Mutations of a helical minibinder against a mycobacterial ANTAR domain protein

The target, an ANTAR domain-containing protein from Mycobacteriaceae: MTQLDIEIEPEHQAIGARLGLALVDGDPDRVDAALSEAATAGLDATLAILAVQTRNLVAALMILQGLEDTRAVFARTILDAGLASDG

The starting binder, 69 residues long: SLEEVLEQGKEMEEEAMRYVKRIFEAPGDDGEEDVALKIALAALVLVSYALNYTQILIEYVEEERRRRQ

The two are predicted to dock like this:
Amino acid sequence: MTQLDIEIEPEHQAIGARLGLALVDGDPDRVDAALSEAATAGLDATLAILAVQTRNLVAALMILQGLEDTRAVFARTILDAGLASDG
Amino acid sequence: SLEEVLEQGKEMEEEAMRYVKRIFEAPGDDGEEDVALKIALAALVLVSYALNYTQILIEYVEEERRRRQ
Repeated sequence: MTQLDIEIEPEHQAIGARLGLALVDGDPDRVDAALSEAATAGLDATLAILAVQTRNLVAALMILQGLEDTRAVFARTILDAGLASDG
Repeated sequence: SLEEVLEQGKEMEEEAMRYVKRIFEAPGDDGEEDVALKIALAALVLVSYALNYTQILIEYVEEERRRRQ
């Protein structure tokens, strides 16, 4: 039985931030380094870093457009995917 | 302009997908744990790209508000 005990640590935020900066700067060596940090820390750590970045993304969307508009984006995506499938 | 920001997002998406492809092309033992790690790393790249692009959009909207007031 595999148990995931994902607790977010400060180093998870740091790895996520280093990855984000590397992507902004378009620097593939730093992208690889940040991904290697996550991979070396293991699956549980990588999932914790993903949770941090996801939390940050949701916060950014709330700043950009608020809750009602954020819901509308998801609802529209569902509709658009349905229309594309009709072909 | 809005058109420039949308084009930047498309370019960033294409770059992110190149990193995703590199993750799955990397050597590994093809076990369940290795595949799970690769999926998690790919998701991490995509979410990080989305976060970066969302921040760019926030800056664009704030600039448009200043220009109008």

The site is a mostly helical, largely hydrophobic surface. The binder's second helix lies along it, meeting target A39 and T46, then L50, Q53 and L57, and finally I63 and L64. The first helix reaches target L23, P28, V31, D32 and L35. All structures and effects described here come from computation, not measurement. Each mutant is built on and compared with the current lead, initially the starting binder.

In the L41I, V45A, S48N mutant, the predicted interaction with the target is greatly weakened. In the lead, L41 rests on target T46, V45 on target L35, and S48 touches target L19 while hydrogen bonding to Q53. The mutant has no reliable placement, so lost packing and a disturbed hydrogen bond are both possible causes.

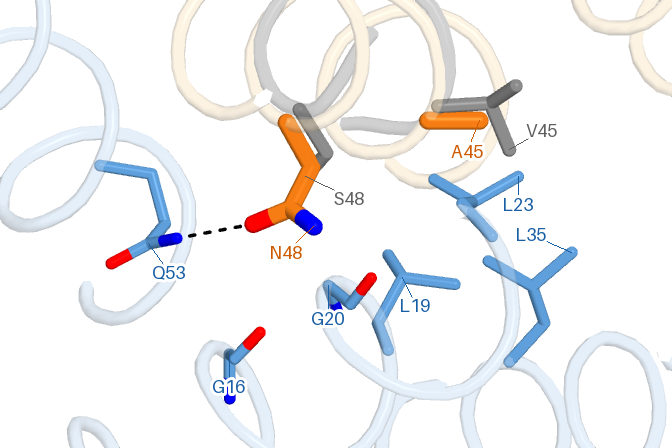
S48N and V45A near target L19, L35 and Q53, with old side chains gray, new ones orange and target residues blue. Here and below, any dashes link polar atoms that lie close in one sampled model; the discussion ignores those that don't recur across predictions.

With L51N in place, the binder is predicted to bind less well. L51 lies against target N56 and L57, and the mutant cannot be positioned with confidence. Asparagine is shorter and polar, and probably cannot replace leucine's hydrophobic contact.

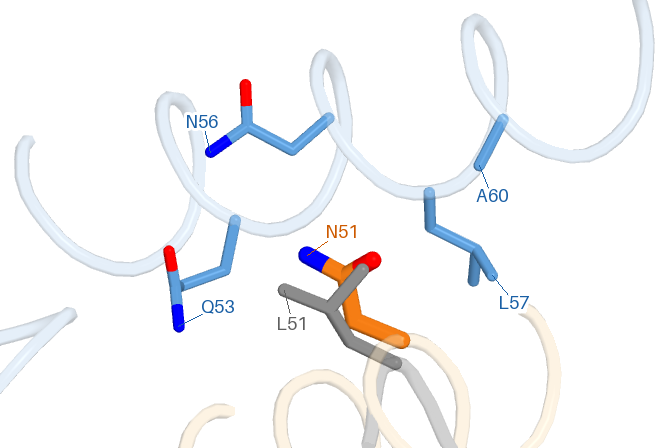
L51N beside target Q53, N56, L57 and A60.

Together, R22I, L41Y and S48D appear to impair modeled binding severely. No dependable pose emerges. Isoleucine cannot keep R22's salt bridge to target D32, tyrosine adds bulk by target T46, and aspartate brings a charge toward target L19. Any of these could contribute.

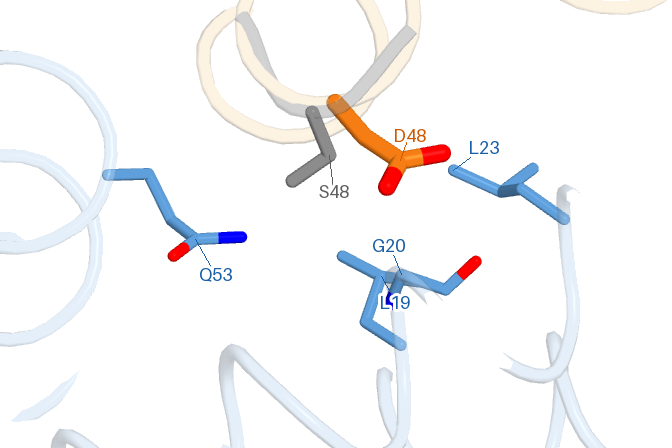
S48D near target L19 and Q53, with the mutant laid onto the earlier design's pose.

When Q8E is modeled, the complex is essentially unaffected. Neither side chain makes a lasting target contact, which likely explains why the added charge matters little. The mutation is not kept.

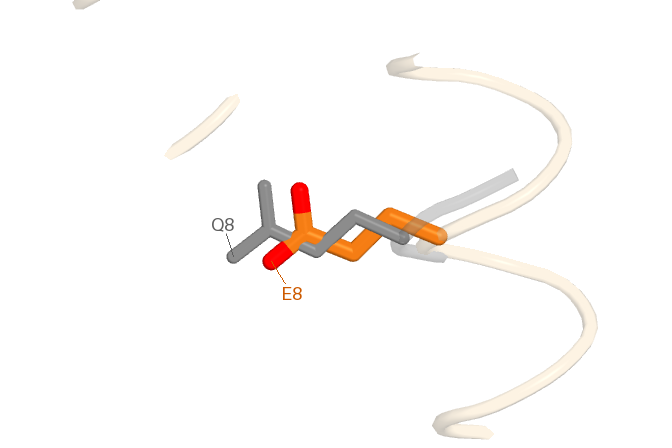
Q8E, with no target residue close enough to draw.

With A36K, L37I and I58P, the binder's predicted hold loosens. K36 gains contact with target L43, and I37 keeps target A39 while trading T46 for L43. P58 retains only target L64, giving up A60 and I63. Binder T54 also leaves target A60, and the R22 salt bridge disappears. Proline, which disrupts helices, is a reasonable suspect, though it is not tested alone.

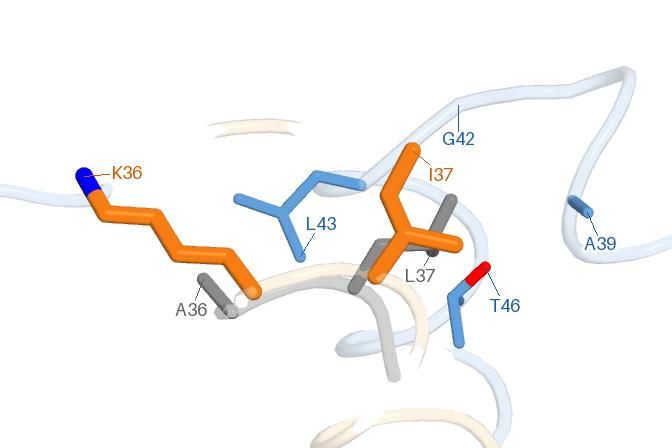
L37I and A36K near target A39, L43 and T46.

In the L37F mutant, the computed association is far weaker than in the current lead. Leucine fits against target A39 and T46, whereas the phenylalanine mutant finds no convincing pose. Both are hydrophobic, so the ring's size or shape is the likely problem.

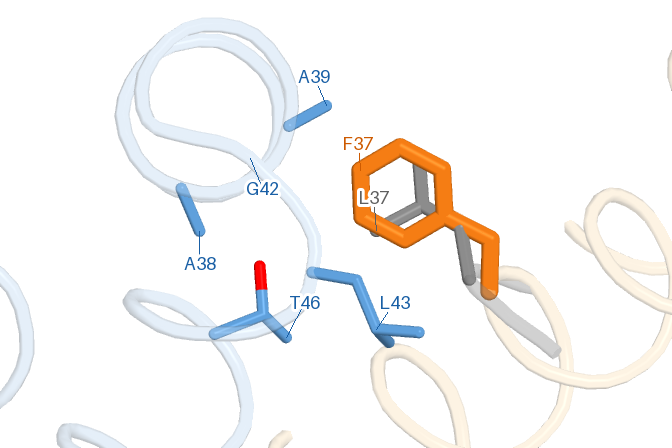
L37F among target A38, A39, G42, L43 and T46.

In the R22Y, A36Q, L37F mutant, the predicted interaction is greatly weakened, and the placement is again uncertain. Tyrosine cannot form the salt bridge to target D32, and glutamine replaces an alanine that only grazes target L43. L37F causes a large loss by itself, so little can be learned about the other two.

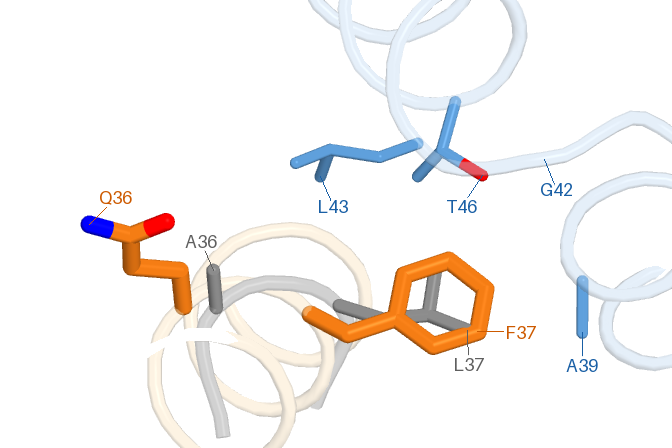
L37F and A36Q near target A39, L43 and T46.

With I58M in place, the binder is expected to bind about as well as before. Methionine covers the same target residues as isoleucine: A60, I63 and L64. This patch seems to accept either helix-compatible hydrophobic side chain. The lead keeps I58.

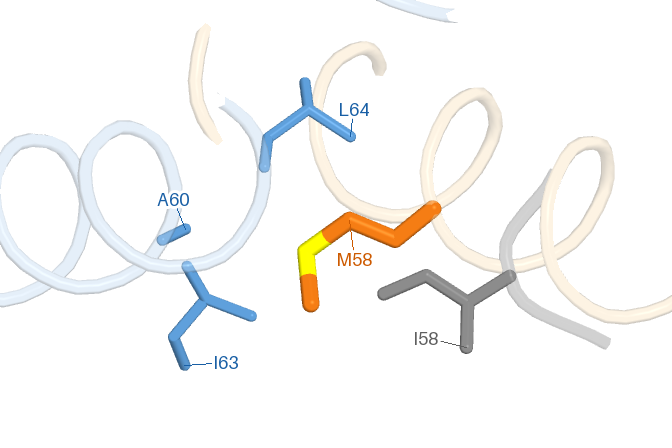
I58M against target A60, I63 and L64.

The combination I23M, A43G, V47L appears to impair predicted binding sharply. In the lead, I23 touches target L35, A43 and V47 share target L50, and V47 also meets target Q53. The mutant's pose is unresolved. Glycine removes a methyl group and favors helix less, while leucine may crowd the next turn, but the effects cannot be separated.

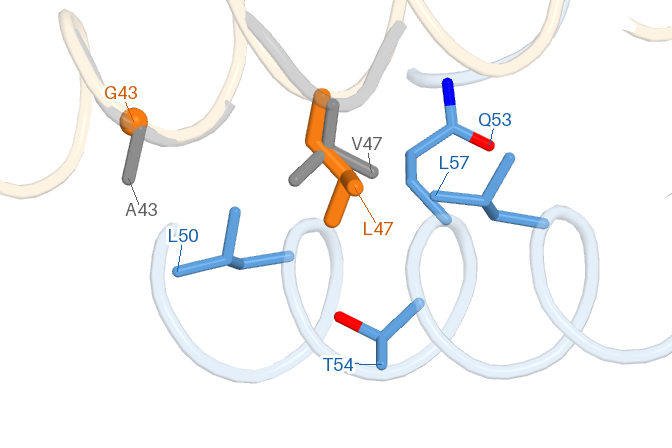
V47L and A43G near target L50, Q53, T54 and L57.

When A40S, L51M and V61M are modeled, the complex is strongly destabilized. The original residues contact target T46, N56 and L57, and L64, respectively, and no trustworthy pose shows what replaces those contacts. Serine adds polarity to a close contact and both methionines alter its neighbors' packing surface along the helix, so the cause remains open.

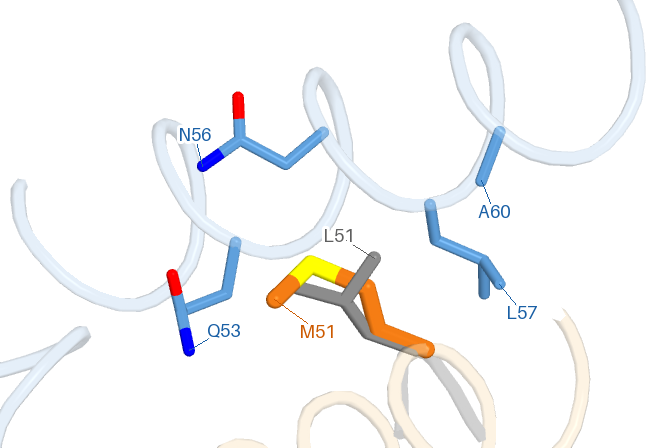
L51M beside target Q53, N56, L57 and A60.

With Y19K, I23F and N52M, the predicted hold tightens. Y19 lies on target L23, P28 and V31, whereas K19 keeps only V31 but forms a salt bridge with target D32. F23 preserves the contact with target L35. M52 gives up asparagine's hydrogen bond to the target G20 backbone and instead packs against G20 and V24. Binder M12, E15 and L37 also pick up target V24, P28 and L43, respectively. The charge pairing and extra packing could both help. All three mutations enter the current lead.

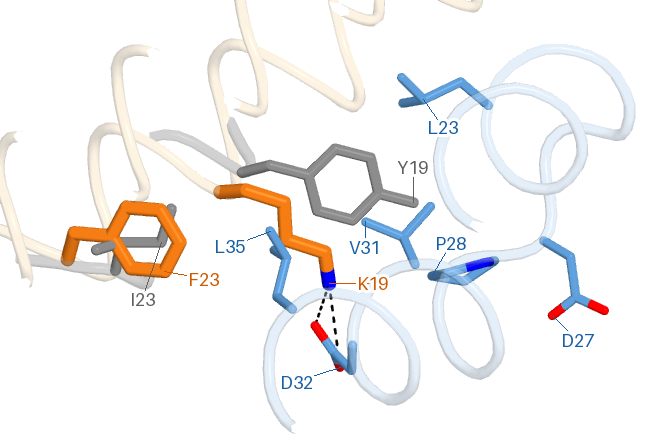
Y19K and I23F near target L23, P28, V31, D32 and L35.

In the M52H mutant, the modeled association is stronger than in the current lead. Histidine keeps target V24, exchanges G20 for L23, and hydrogen bonds to the target L23 backbone. Its ring offers both a packing surface and a polar nitrogen, which probably suits this spot. The wider interface shifts too: binder L41, L44 and Y49 gain target A39, L35 and L23, respectively, while M12, E15 and F23 lose their contacts. H52 is carried forward.

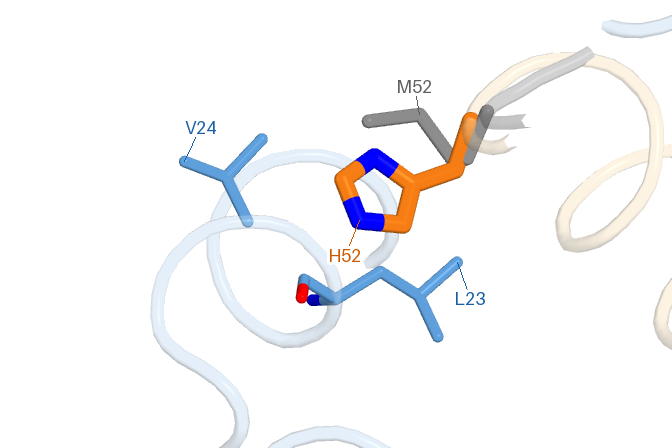
M52H beside target L23 and V24, with the old binder laid onto the new pose.

In the L44T, L57I, V61D mutant, the predicted interaction is greatly weakened. L44 sits among target L19, L35, I49 and Q53, while the smaller threonine only brushes its surroundings. Binder I57 still meets target L64. V61, which in this lead lies against target L67, D69 and T70, becomes an aspartate with no steady contact. An underfilled hydrophobic pocket and repulsion from target D69 are both plausible explanations.

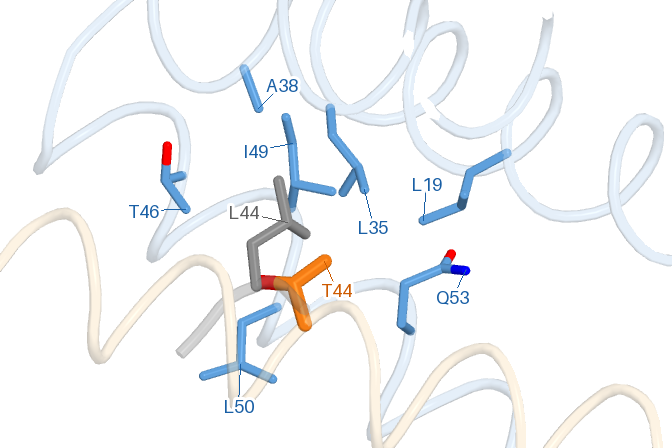
L44T among target L19, L35, T46, I49, L50 and Q53.

With L51Q, H52R and V61N in place, the binder is expected to bind less well. Q51 still touches target N56 and L57, though with a more polar side chain. R52 stays against target L23 and V24 but lacks the backbone hydrogen bond. N61 loses valine's contacts and only skims target L64. Each change could account for part of the decline.

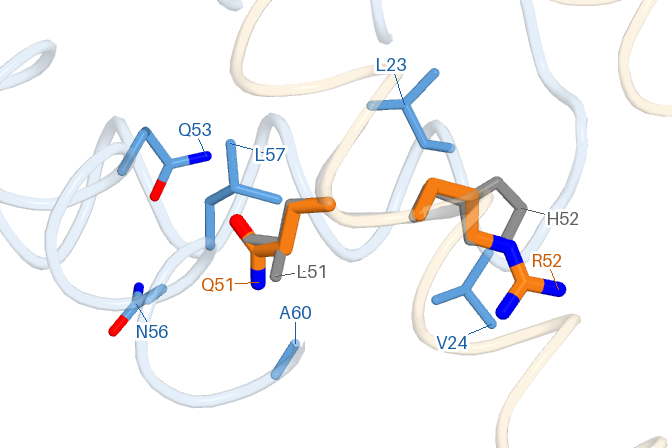
L51Q and H52R near target L23, V24, N56 and L57.

Y49T appears to impair predicted binding. Tyrosine rests on target L23, which threonine hardly reaches, and a new contact between binder V61 and target F74 does not make up the difference. Position 49 probably needs a large side chain to span the gap.

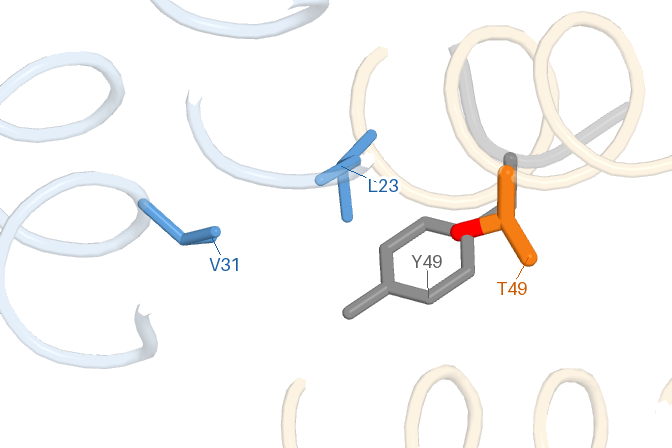
Y49T near target L23 and V31.

When L41R is modeled, the complex is destabilized. Arginine keeps target A39 but loses T46, although binder L37 gains target L43. The long, charged side chain finds no salt bridge and seems a poorer fit than leucine. Isoleucine and tyrosine here also accompany losses, albeit alongside other mutations.

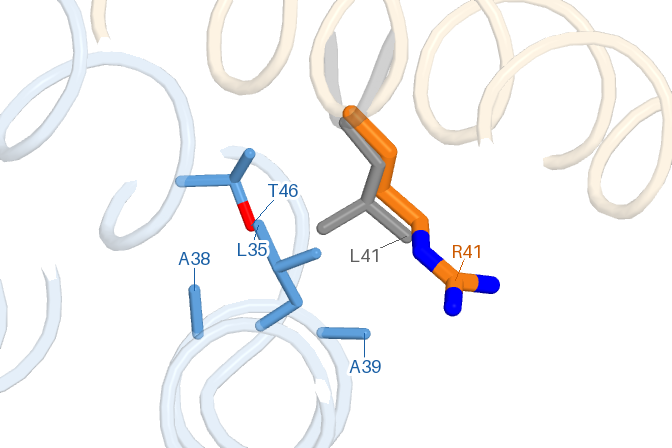
L41R near target L35, A38, A39 and T46.

With M12L, K19R and F24L, the predicted hold tightens. R19 keeps lysine's contact with target V31 and salt bridge to D32, and adds a hydrogen bond to the target P28 backbone. Binder F23 regains target L35. Positions 12 and 24 make no steady target contact before or after. Arginine's additional hydrogen bond donors offer the most direct explanation, but the leucines could help through the binder's own packing. All three are kept.

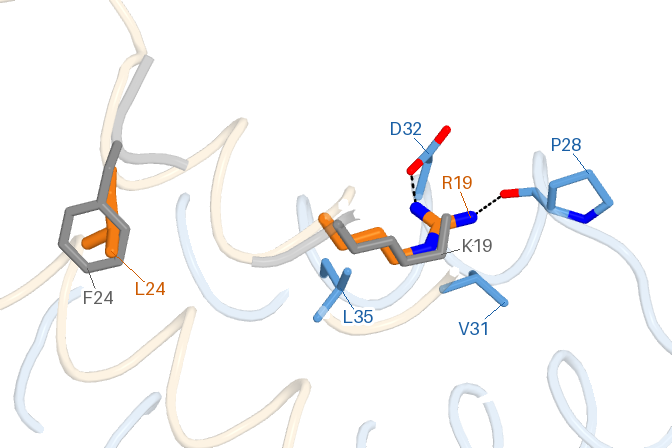
K19R and F24L with target P28, V31, D32 and L35.

This mutant is the best design overall, with a confidently modeled interface and far better predicted binding than the start. It carries M12L, Y19R, I23F, F24L and N52H.

The final sequence: SLEEVLEQGKELEEEAMRRVKRFLEAPGDDGEEDVALKIALAALVLVSYALHYTQILIEYVEEERRRRQ

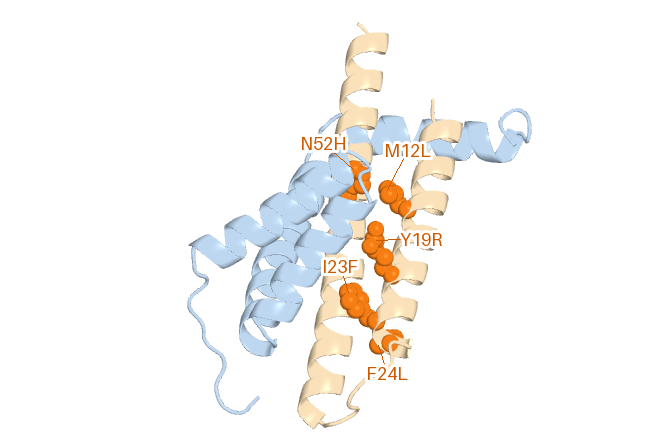
The final complex, with the target pale blue, the binder pale orange and side chains that differ from the start shown as orange spheres.

The predictions favor a closely fitted hydrophobic face on the binder's second helix. Leucines at 37 and 41 serve the target A39 and T46 patch, L44 reaches target L19, L35 and I49, and L51 covers target N56 and L57. A large residue such as Y49 suits target L23, and either isoleucine or methionine at 58 suits target A60, I63 and L64. Small residues at 40, 43, 45 and 47, S48 with its hydrogen bond to target Q53, and V61 are worth retaining, although they are only changed in combinations.

Polar contacts are favored at the edge of that face: histidine at binder position 52 for the target L23 backbone, and a basic residue at 19, arginine in the best design, for target D32 and the P28 backbone. The clearest changes to avoid are phenylalanine at 37, arginine at 41, threonine at 49 and asparagine at 51. Evidence from combined mutations also argues against threonine at 44, asparagine or aspartate at 48 or 61, and proline at 58.